The binder covered a helical surface of an HdeA/HdeB family protein from unclassified Hyphomicrobiales, where threonine, valine and isoleucine side chains lay among arginines and lysines. All structures and binding outcomes described here were computed, and none was measured.

Target sequence: MRPAMLIATIGALSFAPISATRAADCDTLLHLHGYLTVATVRCGFTEAPNIIDAASTCRSQVGKAWATKTATDGIRFAQGEMVAKGGISPWCSFVRGQYPSLVSGKAR

Starting minibinder, 80 residues: QTAEEIVEEWAEVIIENPDVAEELAYFLIADLMQKMGATKEQLIENLNYLKEIAAKVEDEDKREKVIKGAEKGIEMLRSQ

Backbone model:
């Protein structure tokens, strides 16, 4: 599913779901990795190793500049979401509830 | 891999992207936490090392921005 933006359904390129490390998937994954990096730093969570490894692979595929920009967008999104949720503590609880398989450990 | 090597690798990325140095410092901090088990004091020590590396950058604008980003990371860690 992606309306990445709103673009429906024109079809998967032939990058089948199992090959989820294609460029389009890499944008989402790098953004997520940036987001979860804030959770690591501010909440004391441990990010799931498979996400870290996949982000590393994506950096190799899309290039350092694009990967940096996209992951920075994820960091900024997390920072804005933290403000919107009322600060670190409520945000960390929110992240744990929303992504229980992607982060581990207790919130600070 | 040593903590100094991790800092040096991220410093290269951060210096090339000084306008987002504060954000990119999150990656450095997370790497130190996950790969080295760094304590808060060790994290601050390594951000100070990033500032030492940045102090040698000839471009004044890059130098100031990277140092400021590292200082924001230190402030964040101290507030936790």

In the starting model, the binder's second helix supplied most of the interface, laying E23, Y26, F27, I29 and M33 across target residues that included T37, V41, I75 and R76. Binder V13 reached target K64, while M76 and the terminal Q80 met target V41 and R42. This design served as the first lead, and each mutant was built from the current lead and compared with it.

The first mutant, V13I with N17L, was predicted to be highly unfavorable for binding. V13, in the first helix, had packed against target K64, and loop residue N17 had grazed target T68. Both replacements added hydrocarbon near a polar surface, but the mutant could not be placed reliably on the target, leaving the cause unknown.

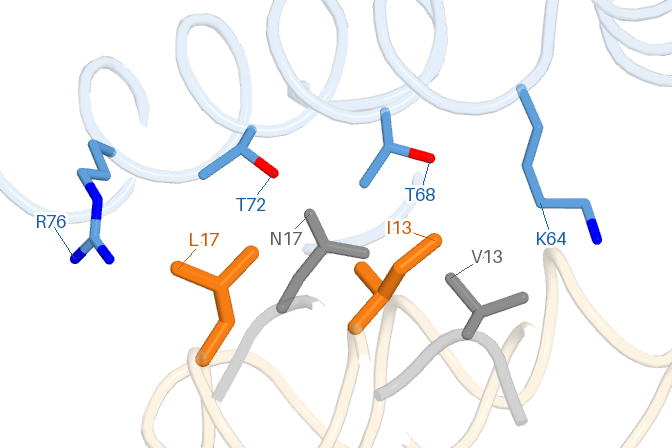
V13I and N17L near target K64, T68, T72 and R76, with old side chains gray, new ones orange and target residues blue. Dashes in these pictures mark polar contacts in a single prediction; the text goes by what most predictions agree on, which may be fewer bonds.

A30S with Q80I could be called a heavy loser in predicted binding. Isoleucine could not reproduce the hydrogen bonds from Q80 to target R42 and the V41 backbone. The binder shifted, moving position 30 of the second helix from the fringe of target T37, T40 and V41 toward I52, and breaking the salt bridge between binder E23 and target R76.

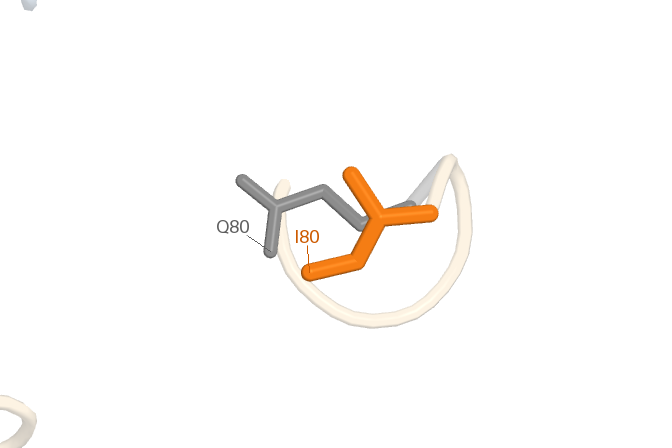
Q80I, with the old binder laid onto the new pose and no target residue close enough to be drawn.

Once N17Y and F27Y were made, the modelled interaction was undermined. Y17 packed against target K64, A65 and T68 and hydrogen-bonded to the A65 backbone. Y27 kept the phenylalanine's contacts with target G34, T37, A71 and I75 and added H33. The extra contacts did not explain the decline, although placing a hydroxyl in a largely nonpolar site may have carried a cost.

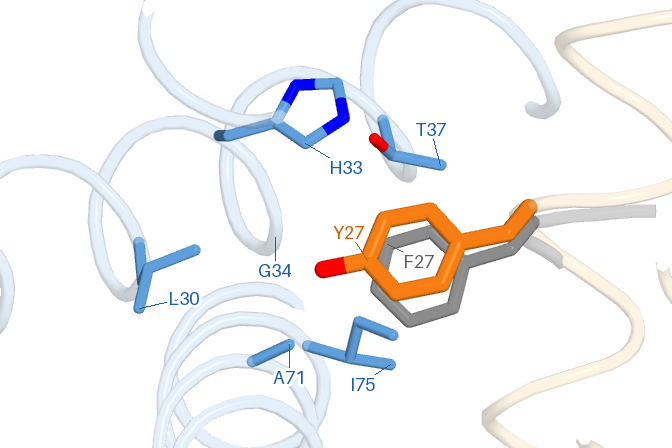
F27Y among target L30, H33, G34, T37, A71 and I75.

E23W with A30Y, compared with the current lead, was predicted to reduce affinity sharply. E23 had packed against target T72 and I75 while pairing with R76. Tryptophan abandoned that salt bridge and lay toward target V38, V41 and R42, while Y30 reached H33 and I52. The bulky rings apparently could not be accommodated in the original pose, and binder Y26 lost its hold on target R42.

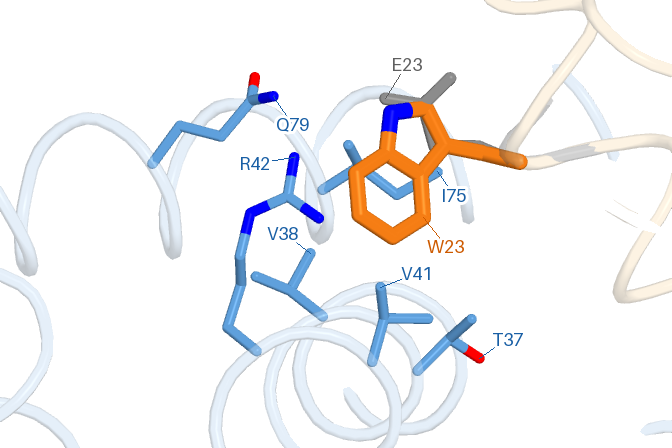
E23W by target T37, V38, V41, R42 and I75, with the old binder laid onto the new pose.

The pairing of V20D and F27L was computed to be favorable for binding. Loop residue V20 had simply rested on target T72; aspartate kept that contact and added a salt bridge to R76. Leucine covered less of the target than phenylalanine but still packed against T37 and I75. Either the new charge or the smaller hydrophobe could have helped. Both replacements were carried forward in the new lead.

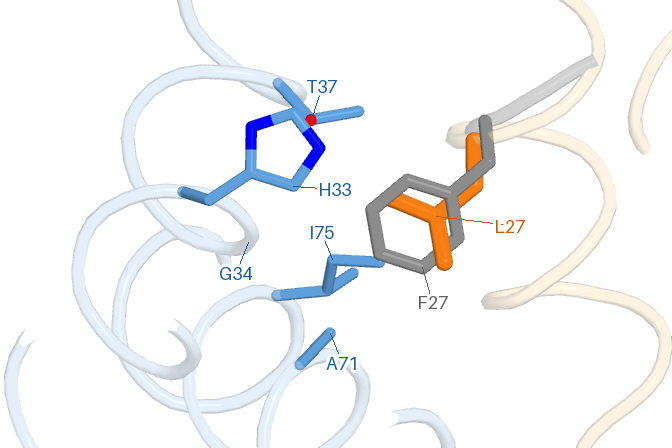
F27L beside target H33, G34, T37, A71 and I75.

L27G with Q80A counted as a loser for predicted binding. Glycine gave up the leucine's packing and only brushed target T37, while alanine lost the terminal hydrogen bonds to target V41 and R42. Glycine also tends to destabilize helices, so the loss could have reflected both poorer packing and a less secure second helix.

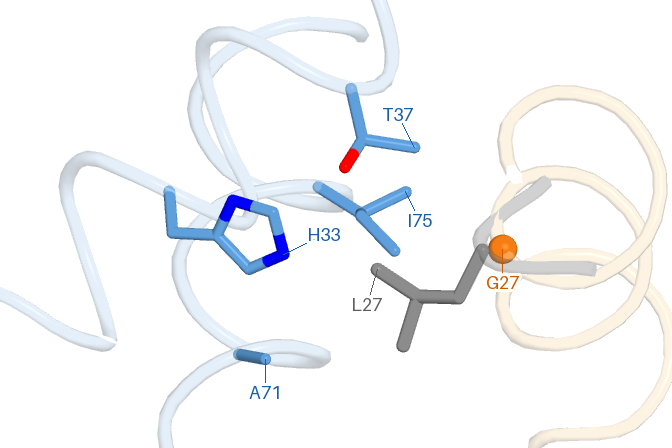
L27G facing target H33, T37, A71 and I75.

With E4K and N17Q in place, the predicted interaction was strengthened. Position 4, in the first helix, had no lasting contact with the target before or after. Glutamine, one methylene longer than asparagine, turned a glancing approach to target T68 into a hydrogen bond, and binder W10 settled against target K64 and T68. The added reach was a plausible explanation, though the charge reversal at position 4 may have contributed. This mutant became the current lead.

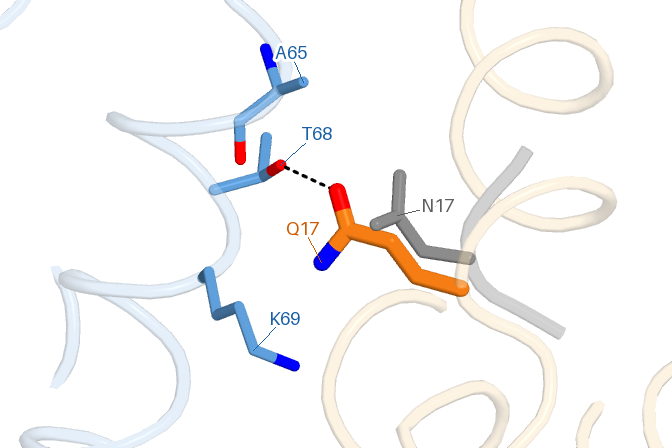
N17Q near target A65, T68 and K69.

Relative to that lead, V13E with L24T was predicted to enhance affinity. Valine had offered only packing against target K64 and T68. Glutamate still packed against K64, but also formed a salt bridge with R59 and a hydrogen bond with T68, chemistry well suited to this basic, polar patch. In the second helix, T24 withdrew from the leucine's close contact with target T68. Binder W10 lost its packing and Q17 its bond to T68, yet the exchange was apparently worthwhile, and both replacements were kept.

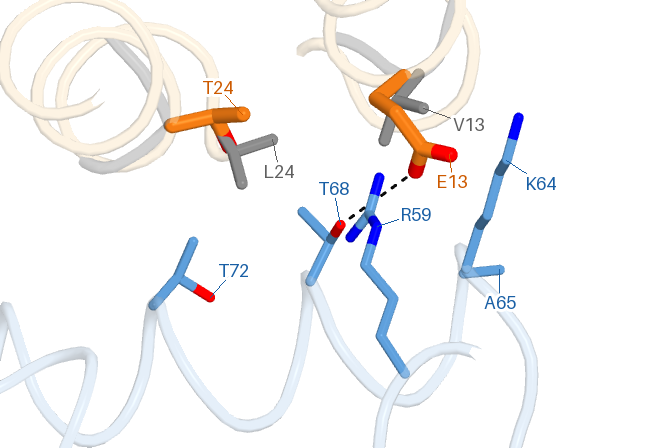
V13E and L24T with target R59, K64, A65, T68 and T72.

The combination of E13V and M76D was unfavorable for modelled binding. Restoring valine removed the polar links to target R59 and T68. In the fourth helix, D76 gained a salt bridge to target R42 but lost the methionine's packing on V41, and binder Y26 and Q80 no longer hydrogen-bonded to R42. The new ion pair may merely have displaced existing partners.

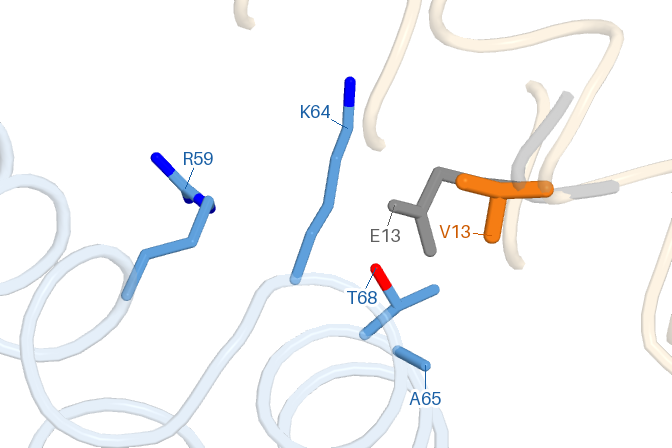
E13V near target R59, K64, A65 and T68.

E13D with Q80L could be called neutral for predicted binding, and the lead was retained. The shorter aspartate lost the hydrogen bond to target T68 but formed salt bridges with R59 and K64. L80 left target V41 and R42 to pack against R108. The terminal hydrogen bonds thus appeared dispensable, at least in this setting.

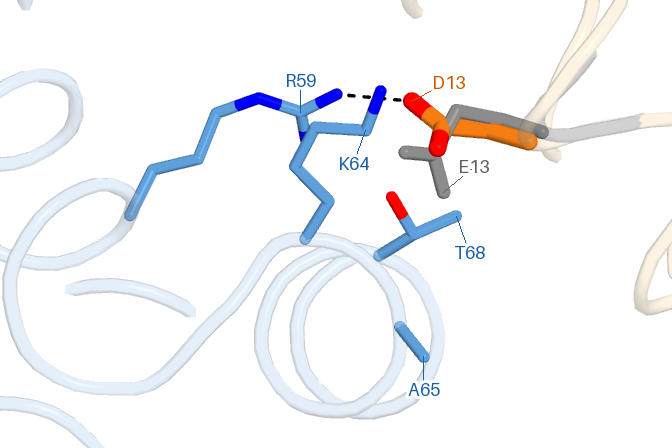
E13D near target R59, K64, A65 and T68.

After Q17F and D19E, the computed interaction remained about as strong as in the current lead. There, Q17 hydrogen-bonded to the backbone of target A65; phenylalanine traded this for packing on A65 and K69. Either acid at loop position 19 barely reached target R76. Position 17 could evidently accept a ring, but the lead did not change.

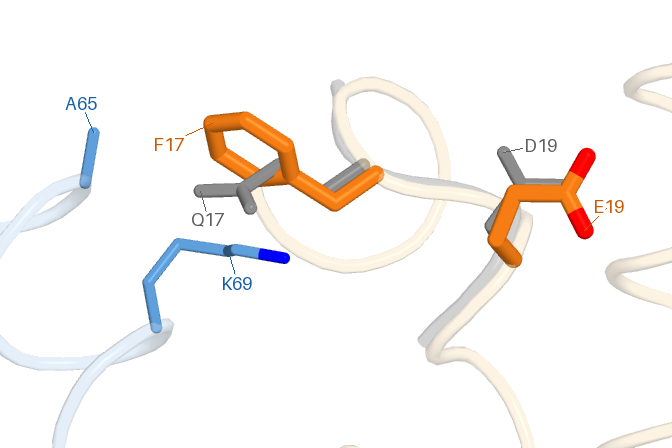
Q17F and D19E, shown with target A65 and K69.

D20Q with E23M was predicted to lower affinity greatly against the current lead. D20, which by then bridged to target K69 and R76, gave way to a glutamine that packed against and hydrogen-bonded to T72. Methionine preserved the packing of E23 on target T72 and I75 but not its salt bridge. Target R76 was left without an acidic partner at either position, a likely reason for the loss.

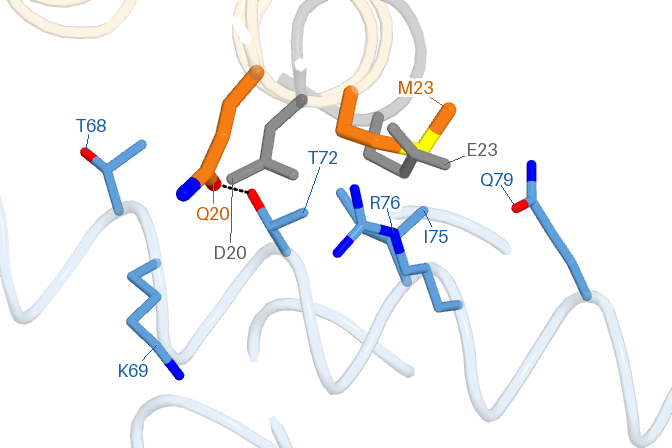
D20Q and E23M by target K69, T72, I75 and R76.

E23V together with Y26R was strongly unfavorable in the binding prediction. Valine removed the acid facing target R76. Arginine replaced a ring that had packed against target V38, V41 and R42 and hydrogen-bonded to R42, introducing a positive charge that this arginine might repel. No dependable pose emerged, so these explanations rested on the lead's contacts alone.

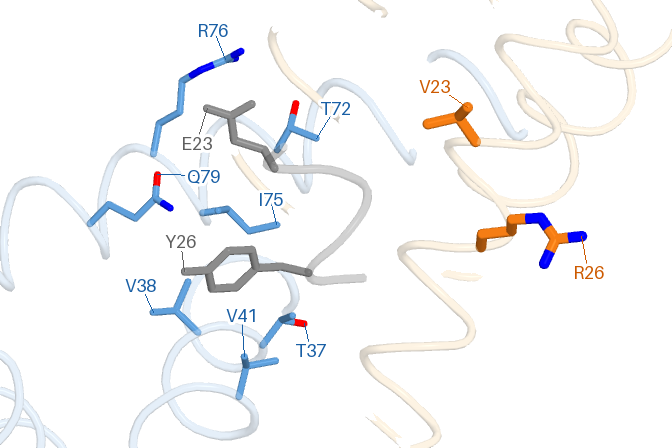
E23V and Y26R laid onto the earlier design's pose, near target V38, V41, I75 and R76.

D19P with T24F ranked as a decided loser for modelled binding. Proline, like aspartate, scarcely met target R76, whereas F24 packed against T68, which threonine had only skimmed. Meanwhile, binder D20 lost its salt bridge to target K69, and L27 its packing on T37. A stiffened loop or an oversized side chain may have disturbed these neighbors.

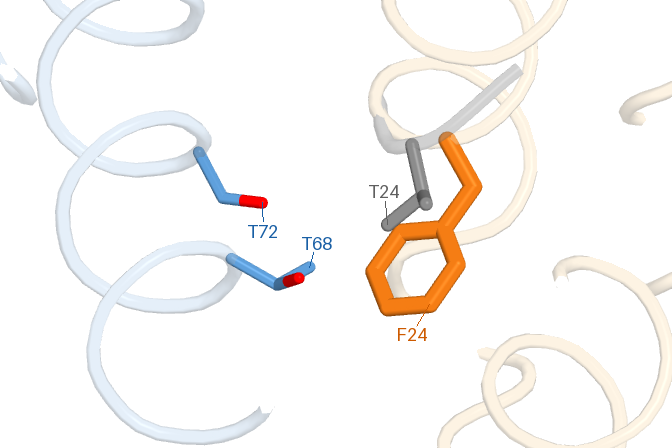
T24F beside target T68 and T72.

When E13D was combined with Y26S, the predicted interaction was preserved, and the lead stood. D13 again paired with target R59 and K64. Serine surrendered the tyrosine's packing and its hydrogen bond to target R42, only grazing T37, V41 and I75. Despite its extensive contacts, the ring seemed not to be essential, although D13 might have offset its removal.

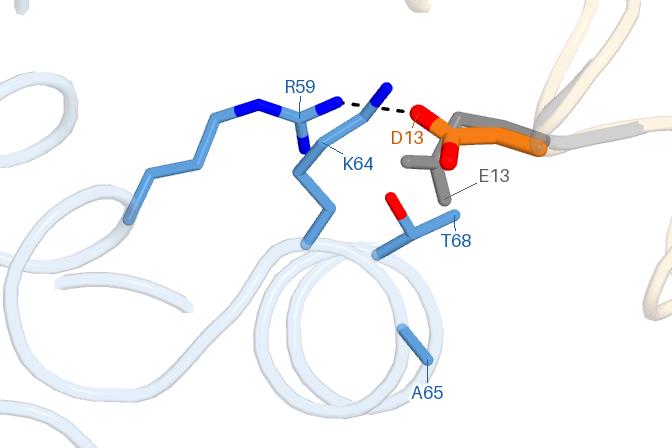
E13D, from the mutant also carrying Y26S, with target R59, K64, A65 and T68.

M36G with K62T was expected to leave affinity near that of the current lead, and was not adopted. These positions, in the second and fourth helices, had no persistent target contacts in either form. Binder Q80 lost contact with target R42 without an evident penalty.

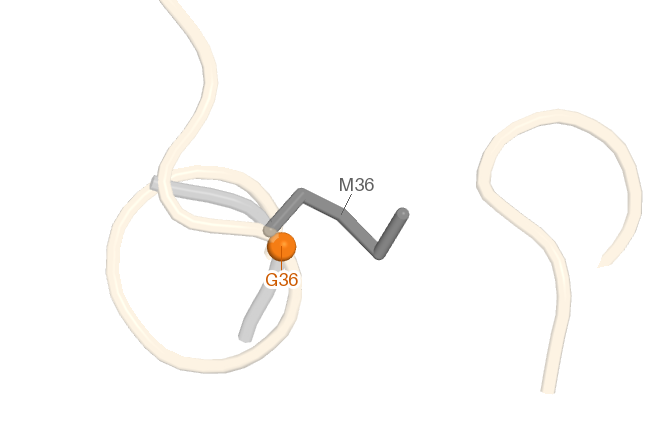
M36G, with no target residue close enough to be drawn.

E23M paired with A30L was computed to be severely unfavorable for binding. The carboxylate facing target R76 was again removed, and leucine added bulk where alanine had just reached target T37, T40 and V41. Lost charge pairing or crowding could have been responsible, but the model yielded no trustworthy pose in which to distinguish them.

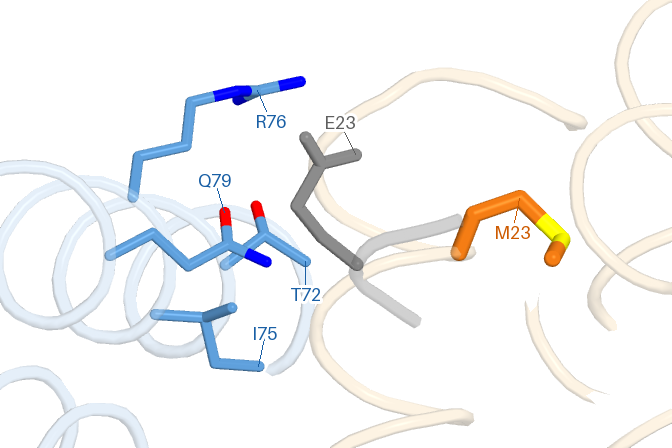
E23M laid onto the earlier design's pose, near target T72, I75, R76 and Q79.

D19Q with D20Q came out neutral for predicted binding, leaving the lead in place. Q19 lost a marginal contact with target R76, and Q20 exchanged the salt bridges to K69 and R76 for packing and a hydrogen bond at T72. Because D20Q was tolerated here with E23 intact, the earlier loss with D20Q and E23M pointed mainly to position 23.

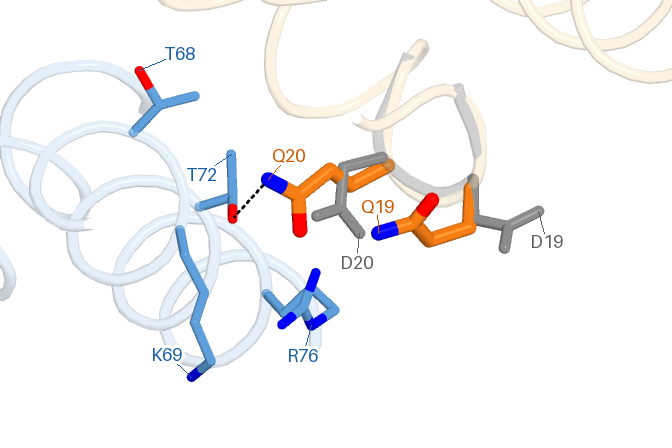
D19Q and D20Q near target T68, K69, T72 and R76.

The best design overall was therefore the lead established by V13E and L24T, which also carried E4K, N17Q, V20D and F27L. Its interface was modelled with confidence, and its predicted binding was far better than that of the starting design.

Final sequence: QTAKEIVEEWAEEIIEQPDDAEETAYLLIADLMQKMGATKEQLIENLNYLKEIAAKVEDEDKREKVIKGAEKGIEMLRSQ

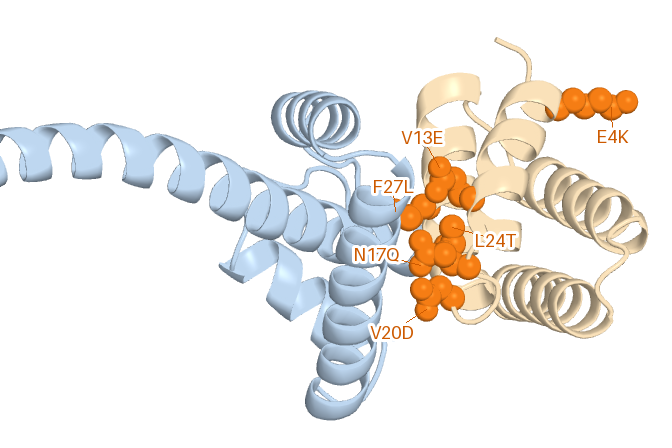
The whole final complex, with the target pale blue, the binder pale orange and side chains that differ from the start as orange spheres.

Taken together, the predictions favored acidic side chains facing the target's basic residues, with moderate nonpolar packing between them. The strongest case was for binder E23 against target R76, since every mutant lacking it fared far worse, although each carried a second replacement. Position 13 suited glutamate or aspartate near target R59 and K64. Position 27 suited leucine against target T37 and I75, while I29, M33 and M76 covered target V41 in the final model. Position 17 accepted glutamine or phenylalanine, and position 20 aspartate or glutamine. Y26 and Q80 engaged target R42, but each could be replaced in a mutant carrying D13.

The predictions argued against removing the charge at position 23 and, less firmly because replacements came in pairs, against departing from alanine at 30, placing tyrosine or glycine at 27, putting arginine at 26 or aspartate at 76, and combining proline at 19 with a large ring at 24.